# Side-chain swaps in a minibinder against a bacterial RNA-binding protein

The binder covers a largely helical surface on an RNA-binding protein from the Bacteroidota/Chlorobiota group. Segments from both ends of the target chain form this surface, which mixes aliphatic and aromatic side chains with charged ones.

Target sequence: MIHYIIDGNNLIGKITSLNSLPDKQMARHKLSLMLERYFQKKKVKVSLHFDGFENEPIKVSGIKIHYSQNRSADEVIKKEIETINNRNSVYVISSDIEIISFAKVCGCKVLKSEEFYKLTINQNKQEEEKPSNFDTDEFKRLFGIE

Starting sequence of the 93-residue binder: SSKLYEELKKLGPEALELFKKYIRALLINYPNPSDLTIERWVEQVLKLKEKEPESFKKFRKKLFEYTGMELDEDATADDIREYFTVLRDVQNQ

Backbone model:
């Protein structure tokens, strides 16, 4: 099973619509919902890492959210990578050079945060162009009202 | 309509840029939604209004939290379409 390990704060920093919002909890929540939508039909494991403490619980499916608390998110990400035996099946999402270098040495695959964001938008654009039964539950999740 | 966008421009350049960032965050999955996507959203909002009034109330609150613009409780399809069209136009400025 493929495992995505996502450097959440680095990814927020590369998404223009999120990186300067005054409300940092809103940025965490919107990112988590975006990722939930991207991964909802993929049979993958997802770890999302944020620096600091959990302020409000974020309710998403298929994503395990990690808060670094008194440590850095970089430190927690590196430890998670070290616990994994099948590292060829790991994708690390970050543009932090230290994280990229560590992941590659450990045998993980890497996607830069800005390139990963482009992939999510391209997927949504392709789905937009296809006829589909767009249901009300999907609409609610898209706008964060469930 | 351009009327709503012109009212937003009166907020000044710094307020407008912050407003654009909130709109872009609201639309993070579809930063430039097509007319077809907007029509699909109009249909979904009307379904909430008709079938799930508590969800419609939450949706209106969410829109207001991001945009500062109220979608009326009695909003028509045209009102909803205009709302989303203005959001798309503003964030693309």
């Amino acid at each position: 099973m493929i495992h995505y390990i996502i450097d959440g704060n680095n990814l927020i920093g590369k998404i223009t619509s999120l990186n300067s919002l005054p409300d940092k909890q809103m940025a965490r929540h919107k990112l988590s919902l975006m990722l939930e939508r991207y991964f909802q039909k993929k049979k993958v494991k997802v770890s999302l890492h944020f620096d600091g403490f959990e302020n409000e619980p974020i309710k998403v499916s298929g994503i395990k959210i990690h808060y670094s608390q008194n440590r850095s998110a970089d430190e927690v990400i590196k430890k998670e990578i070290e616990t994994i035996n099948n590292r060829n099946s790991v994708y690390v999402i970050s543009s932090d050079i230290e994280i990229i270098s560590f992941a590659k040495v450990c045998g993980c695959k890497v996607l830069k945060s800005e390139e990963f964001y482009k992939l999510t938008i391209n997927q949504n654009k392709q789905e937009e162009e296809k006829p589909s039964n767009f249901d009300t539950d999907e609409f609610k999740r898209l706008f964060g009202i469930e | 309509s351009s009327k709503l966008y012109e009212e937003l421009k009166k907020l000044g350049p710094e307020a407008l840029e912050l407003f654009k960032k909130y709109i872009r965050a609201l639309l993070i999955n579809y930063p430039n939604p097509s007319d077809l996507t907007i029509e699909r959203w109009v249909e979904q909002v009307l379904k909430l209004k008709e079938k799930e009034p508590e969800s419609f109330k939450k949706f209106r609150k969410k829109l207001f939290e991001y945009t500062g613009m109220e979608l009326d409780e009695d909003a028509t399809a045209d009102d909803i379409r205009e709302y989303f069209t203005v959001l798309r136009d503003v964030q693309n400025q």

All structures, and all gains, losses and neutral effects, are computational estimates rather than measurements. Each mutant carries swaps in the binder and is compared with its parent, the best design up to that point.

## 1. Phe59Tyr, Tyr66Gly and Phe84Asn

Binder Phe59 rests against target Phe139, Phe143 and Ile145, Tyr66 against target Met26 and Lys30, and Phe84 against target Phe143. The mutant scores far below the parent and has no reliable docked structure. Adding polarity around target Phe143 and putting glycine in a helix could both contribute.

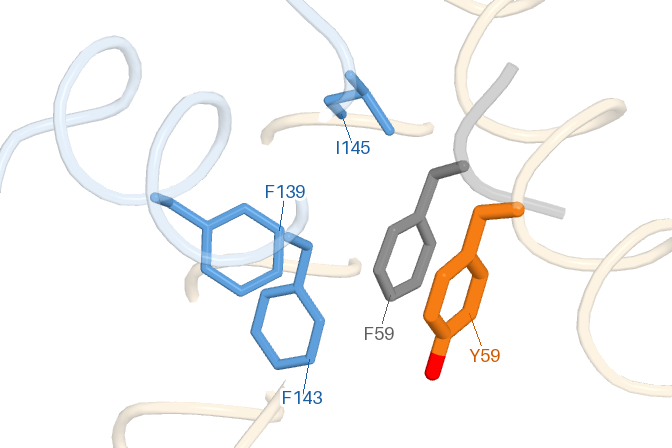
Phe59Tyr overlaid on the parent's pose, with the old side chain gray, the new one orange, and target Phe139, Phe143 and Ile145 blue. Only one of the repeated predictions is pictured each time, with dashes for its possible hydrogen bonds; only those that persist from model to model count as bonds in the text.

## 2. Ala25Trp, Asn29His and Leu48Tyr

In the parent, Ala25 touches target Leu21, Asn29 meets target Arg37, Asn124 and Leu142, and Leu48 lies on target Thr136 and Phe139. The swaps bring a large predicted loss, leaving the binder's placement uncertain. All three add bulk, so crowding is plausible, although none can be singled out.

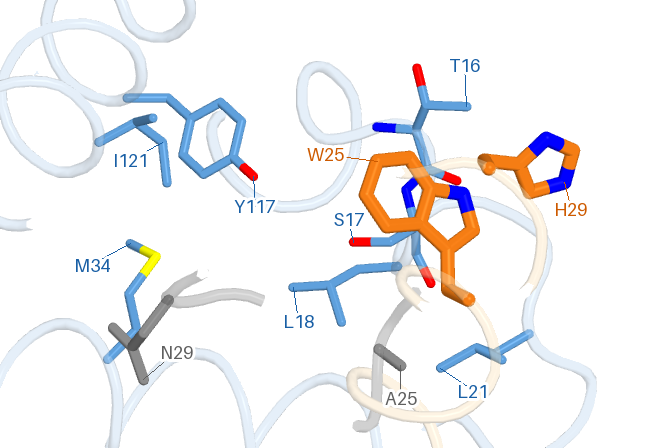
Ala25Trp and Asn29His overlaid on the parent's pose, near target Leu18, Leu21, Met34 and Ile121.

## 3. Leu48Pro

This swap replaces the leucine in the binder's third helix that contacts target Thr136 and Phe139. It is predicted to be severely damaging, and no dependable complex emerges. Proline lacks the backbone amide hydrogen and probably distorts the helix while also removing a hydrophobic contact.

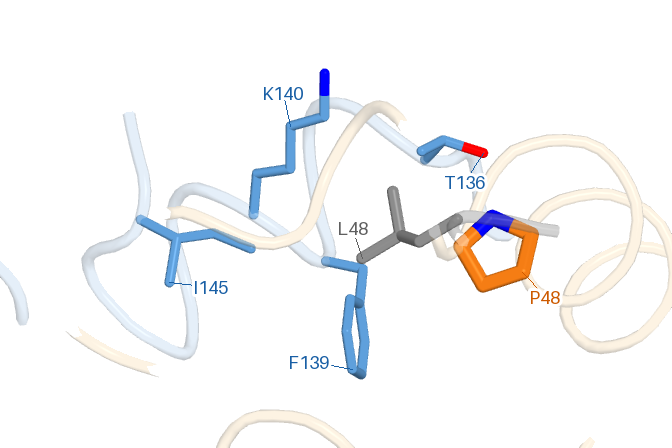
Leu48Pro superposed on the parent, beside target Thr136, Phe139 and Ile145.

## 4. Tyr30Glu

From a binder loop, Tyr30 hydrogen-bonds to target Arg37 and leans on target Asn124, Glu128 and Leu142. The mutant scores below the parent, without a well-defined binding mode. Glutamate could in principle pair with the arginine, but probably cannot replace the ring's packing.

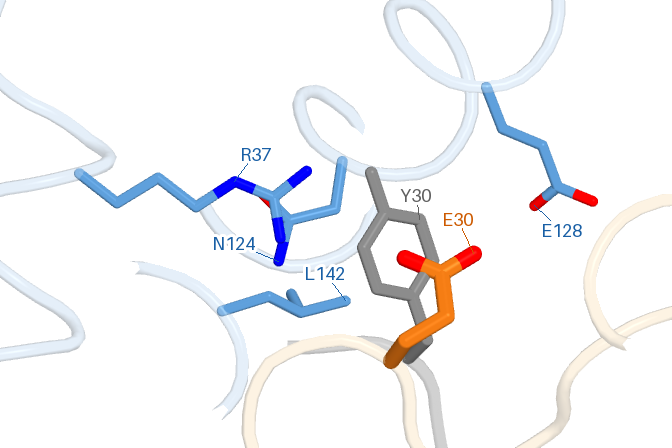
Tyr30Glu with target Arg37, Asn124, Glu128 and Leu142.

## 5. Tyr22Lys and Pro33Glu

Tyr22, in the binder's second helix, covers target Leu21, Pro22 and Met26, while loop residue Pro33 only grazes target Glu128. Together the swaps are predicted to destabilize the complex greatly. New contacts cannot be assigned, but lost aromatic cover or an acid placed near Glu128 may be responsible.

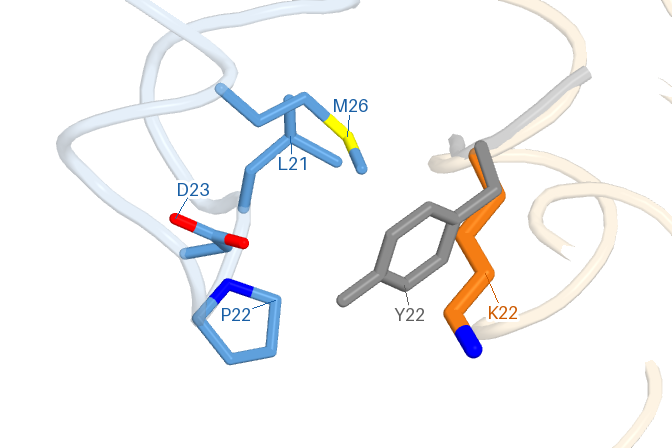
Tyr22Lys overlaid on the parent's pose, beside target Leu21, Pro22 and Met26.

## 6. Arg24Ala

Arg24, also in the second helix, lies against target Ser17. Shortening it to alanine gives a large predicted loss and no trustworthy pose. That modest contact does not explain the size of the effect.

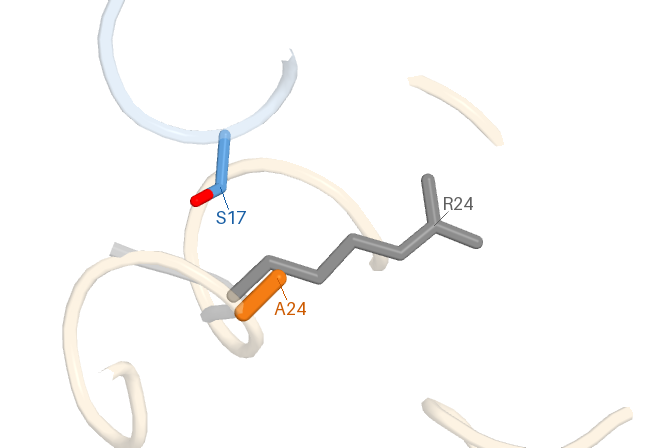
Arg24Ala next to target Ser17.

## 7. Tyr30Gln

A neutral amide replaces the binder ring that meets target Arg37, Asn124, Glu128 and Leu142. This mutant scores far below the parent and cannot be placed reliably. Glutamine and glutamate both fall short, suggesting that the ring matters; glutamate's smaller loss might reflect attraction to Arg37.

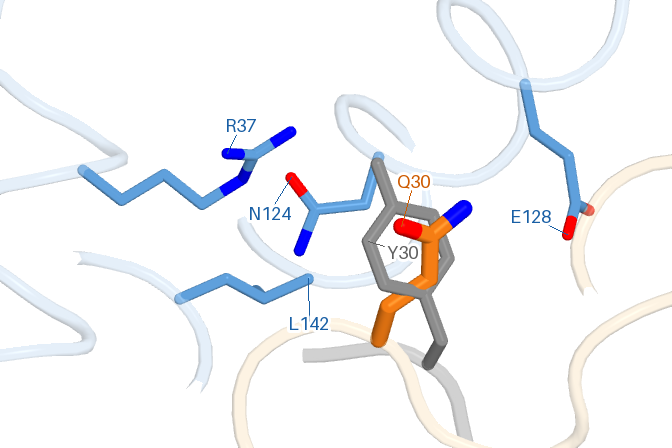
Tyr30Gln superposed on the parent, among target Arg37, Asn124, Glu128 and Leu142.

## 8. Arg24Lys and Asn29Pro

Binder Arg24 contacts target Ser17, and Asn29 touches target Arg37 and Leu142 while its backbone hydrogen-bonds to target Asn124. The modelled interface improves, and this mutant becomes the parent.

Lys24 only brushes Ser17. Pro29 nestles against target Leu33, Met34 and Leu142, with a backbone hydrogen bond to Arg37. Binder Ile28 now reaches target Tyr117, although hydrogen bonds from binder Lys21 to target Ser20 and binder Tyr30 to target Arg37 disappear. Proline may suit this hydrophobic patch and stiffen the loop, but the gain belongs to the pair.

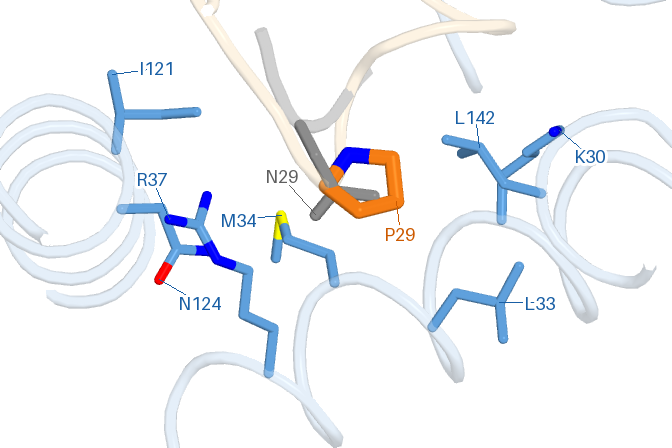
Asn29Pro with target Leu33, Met34, Arg37, Asn124 and Leu142.

## 9. Leu48Phe and Lys62Tyr

In this parent, Leu48 touches target Phe139, and Lys62, in the fourth helix, runs along target Gly144 and Ile145. The two aromatic swaps are predicted to be highly damaging, with the bound arrangement unresolved. There may be too little room for rigid rings beside the target's C-terminus.

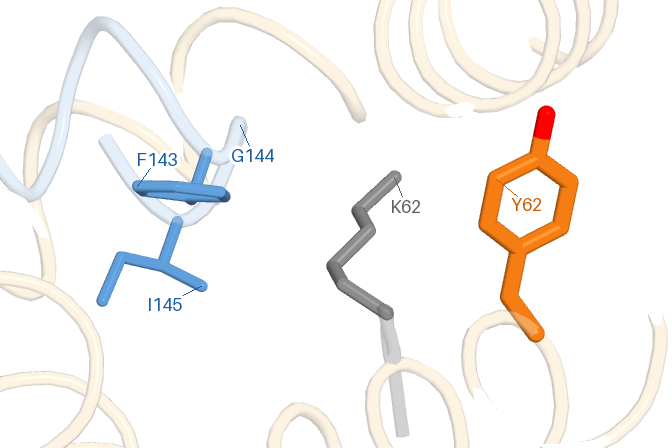
Lys62Tyr overlaid on the parent's pose, near target Phe143, Gly144 and Ile145.

## 10. Leu26Val and Pro29Asn

Binder Leu26 makes a backbone hydrogen bond to target Lys30, and Pro29 contacts target Leu33, Met34, Arg37 and Leu142. The swaps are predicted to be tolerated, scoring about level with the parent, and are not kept.

Val26 retains the backbone bond. Asn29 hydrogen-bonds to target Arg37, Asn124 and the Leu33 backbone, while binder Ile28 loses target Tyr117. Polar bonds may compensate for the proline's packing, so proline does not appear essential.

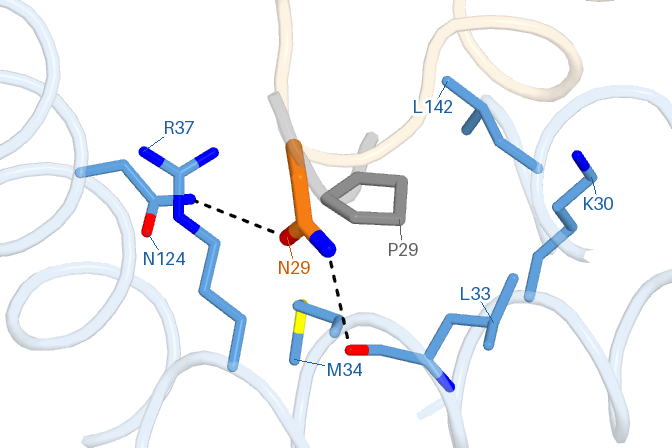
Pro29Asn with target Leu33, Met34, Arg37 and Asn124.

## 11. Glu52Asp

Glu52, in the loop after the binder's third helix, forms a salt bridge with target Lys140. Removing one methylene yields a predicted gain, and Asp52 is carried forward.

The salt bridge persists. Elsewhere, binder Leu18 gains contact with target Pro22, and binder Thr37 and the Ser34 backbone hydrogen-bond to target Glu128. The shorter acid may subtly reseat the binder, although its own contact does not explain the gain.

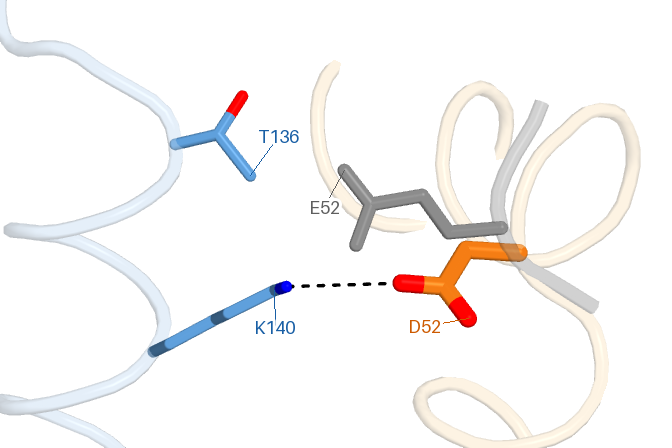
Glu52Asp beside target Thr136 and Lys140.

## 12. Asp52Glu and Lys58Trp

Binder Asp52 pairs with target Lys140, and Lys58, in the fourth helix, touches target Ile145. The mutant scores far below the parent, and its docking is uncertain. Restoring glutamate undoes the preceding gain, and tryptophan may add a steric penalty near Ile145.

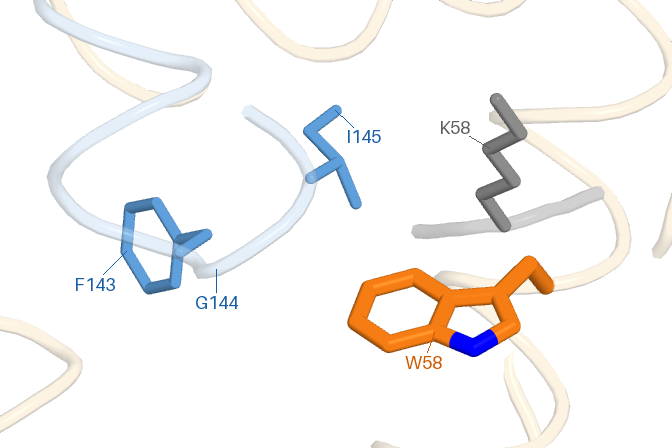
Lys58Trp superposed on the parent, near target Phe143, Gly144 and Ile145.

## 13. Gln44Phe

Gln44, in the binder's third helix, hydrogen-bonds to target Thr136 and lies against both it and target Phe139. Phenylalanine is predicted to destabilize the complex severely, and no convincing pose remains. The ring cannot make that hydrogen bond and may be too bulky here.

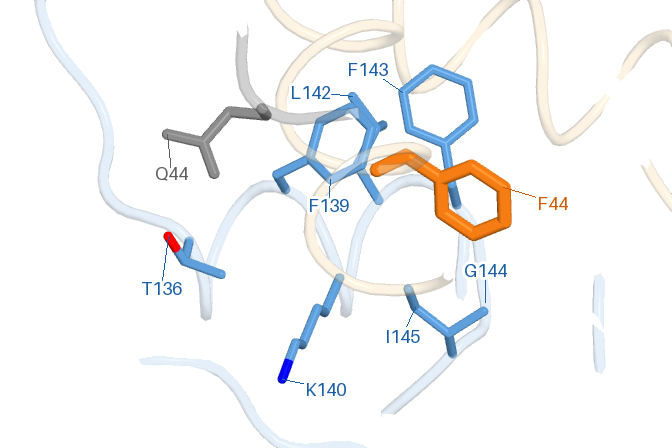
Gln44Phe overlaid on the parent's pose, with target Thr136, Phe139 and Phe143.

## 14. Ser34Tyr and Trp41Ile

Binder Ser34 hydrogen-bonds to target Glu128 through backbone and side chain, while Trp41 spans target Phe134, Phe139, Leu142 and Phe143. The modelled interface deteriorates sharply, leaving no reliable contacts. Isoleucine probably underfills this hydrophobic cluster, and tyrosine may not fit where serine does; their effects cannot be separated.

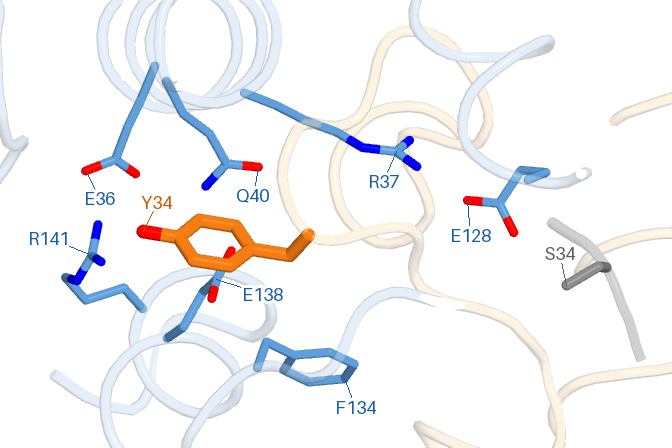
Ser34Tyr superposed on the parent, near target Arg37, Glu128, Phe134 and Glu138.

## 15. Pro33Leu, Leu36Arg and Arg40Phe

Binder Pro33 skims target Glu128. In the third helix, Leu36 touches target Pro131, and Arg40 hydrogen-bonds to target Asn133 and contacts target Phe134. The combination is predicted to be advantageous and becomes the parent.

Leu33 has no persistent partner, Arg36 lightly touches target Glu128 and Glu129, and Phe40 settles against target Pro131, Asp135 and Thr136. Binder Leu26 and Leu63 gain target Leu142 and Phe143, respectively, and binder Tyr66 hydrogen-bonds to target Lys30. In exchange, binder Trp41 loses target Phe134, and binder Gln44 and Lys47 lose target Thr136. Ring packing and a positive charge near the glutamates may both help, but neither is tested alone.

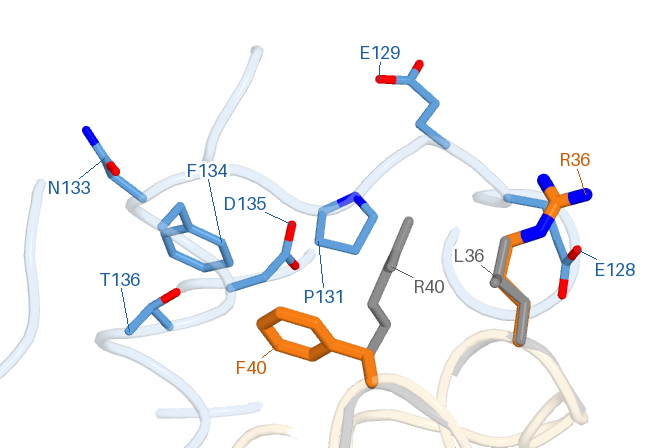
Arg40Phe and Leu36Arg with target Glu128, Glu129, Pro131, Asp135 and Thr136.

## 16. Tyr22Glu

An acid replaces the binder tyrosine lying across target Leu21, Pro22 and Met26. The result is a predicted loss.

Glu22 makes no lasting target contact, and binder Leu18, Lys21 and Leu26 lose target Pro22, Ser20 and Leu142, respectively. New hydrogen bonds from binder Asn32 and Arg36 to the target backbone do not make up for this. Consistent with the earlier lysine-containing mutant, the patch seems to prefer a ring to a charge.

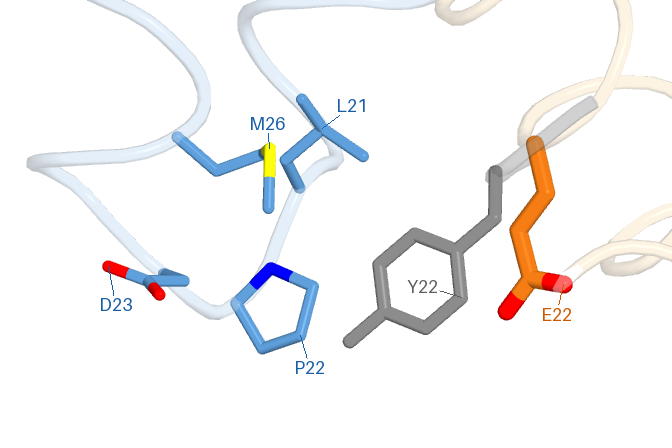
Tyr22Glu beside target Leu21, Pro22, Asp23 and Met26.

## 17. Leu26Tyr and Tyr66Trp

Binder Leu26 sits against target Leu142 and Phe143, and Tyr66 contacts target Met26, Lys30 and Phe143, hydrogen-bonding to the lysine. The mutant scores far below the parent and lacks a dependable bound structure. Enlarging two residues around the same phenylalanine may overfill the site.

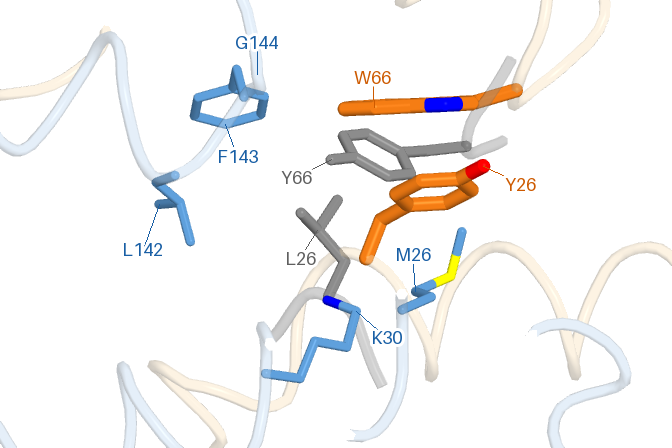
Leu26Tyr and Tyr66Trp with target Met26, Lys30, Leu142 and Phe143.

## Final design and target preferences

Mutant 15 is the best overall. It carries Arg24Lys, Asn29Pro, Pro33Leu, Leu36Arg, Arg40Phe and Glu52Asp, scores far above the starting binder, and has a confidently predicted interface.

Final sequence: SSKLYEELKKLGPEALELFKKYIKALLIPYPNLSDRTIEFWVEQVLKLKEKDPESFKKFRKKLFEYTGMELDEDATADDIREYFTVLRDVQNQ

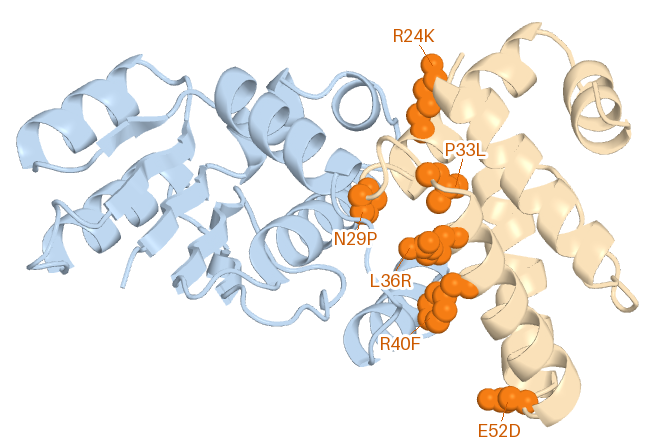
The final complex, with the target pale blue, the binder pale orange, and side chains that differ from the start as orange spheres.

The predictions favor closely fitted hydrophobic cover over target Phe139, Leu142, Phe143 and Ile145, supplied by binder Leu26, Trp41, Val45, Leu48, Phe59, Leu63, Tyr66 and Phe84. They also favor aromatic rings at binder position 22, over target Leu21, Pro22 and Met26, and at position 30, where the final tyrosine hydrogen-bonds to target Arg37 and Glu138. Nearby, binder Ile28 and Pro29 share target Met34, although asparagine at 29 is tolerated alongside Val26.

Elsewhere on the binder, the models prefer aspartate to glutamate at 52, even though its salt bridge is not among the final contacts, and glutamine to phenylalanine at 44. A long basic residue appears to suit position 24, and Leu33, Arg36 and Phe40 are favored as a set. The predictions argue against proline at helical position 48, charged or amide replacements for the interface rings, and added bulk around target Phe143 and Ile145, although that last warning rests on combined swaps.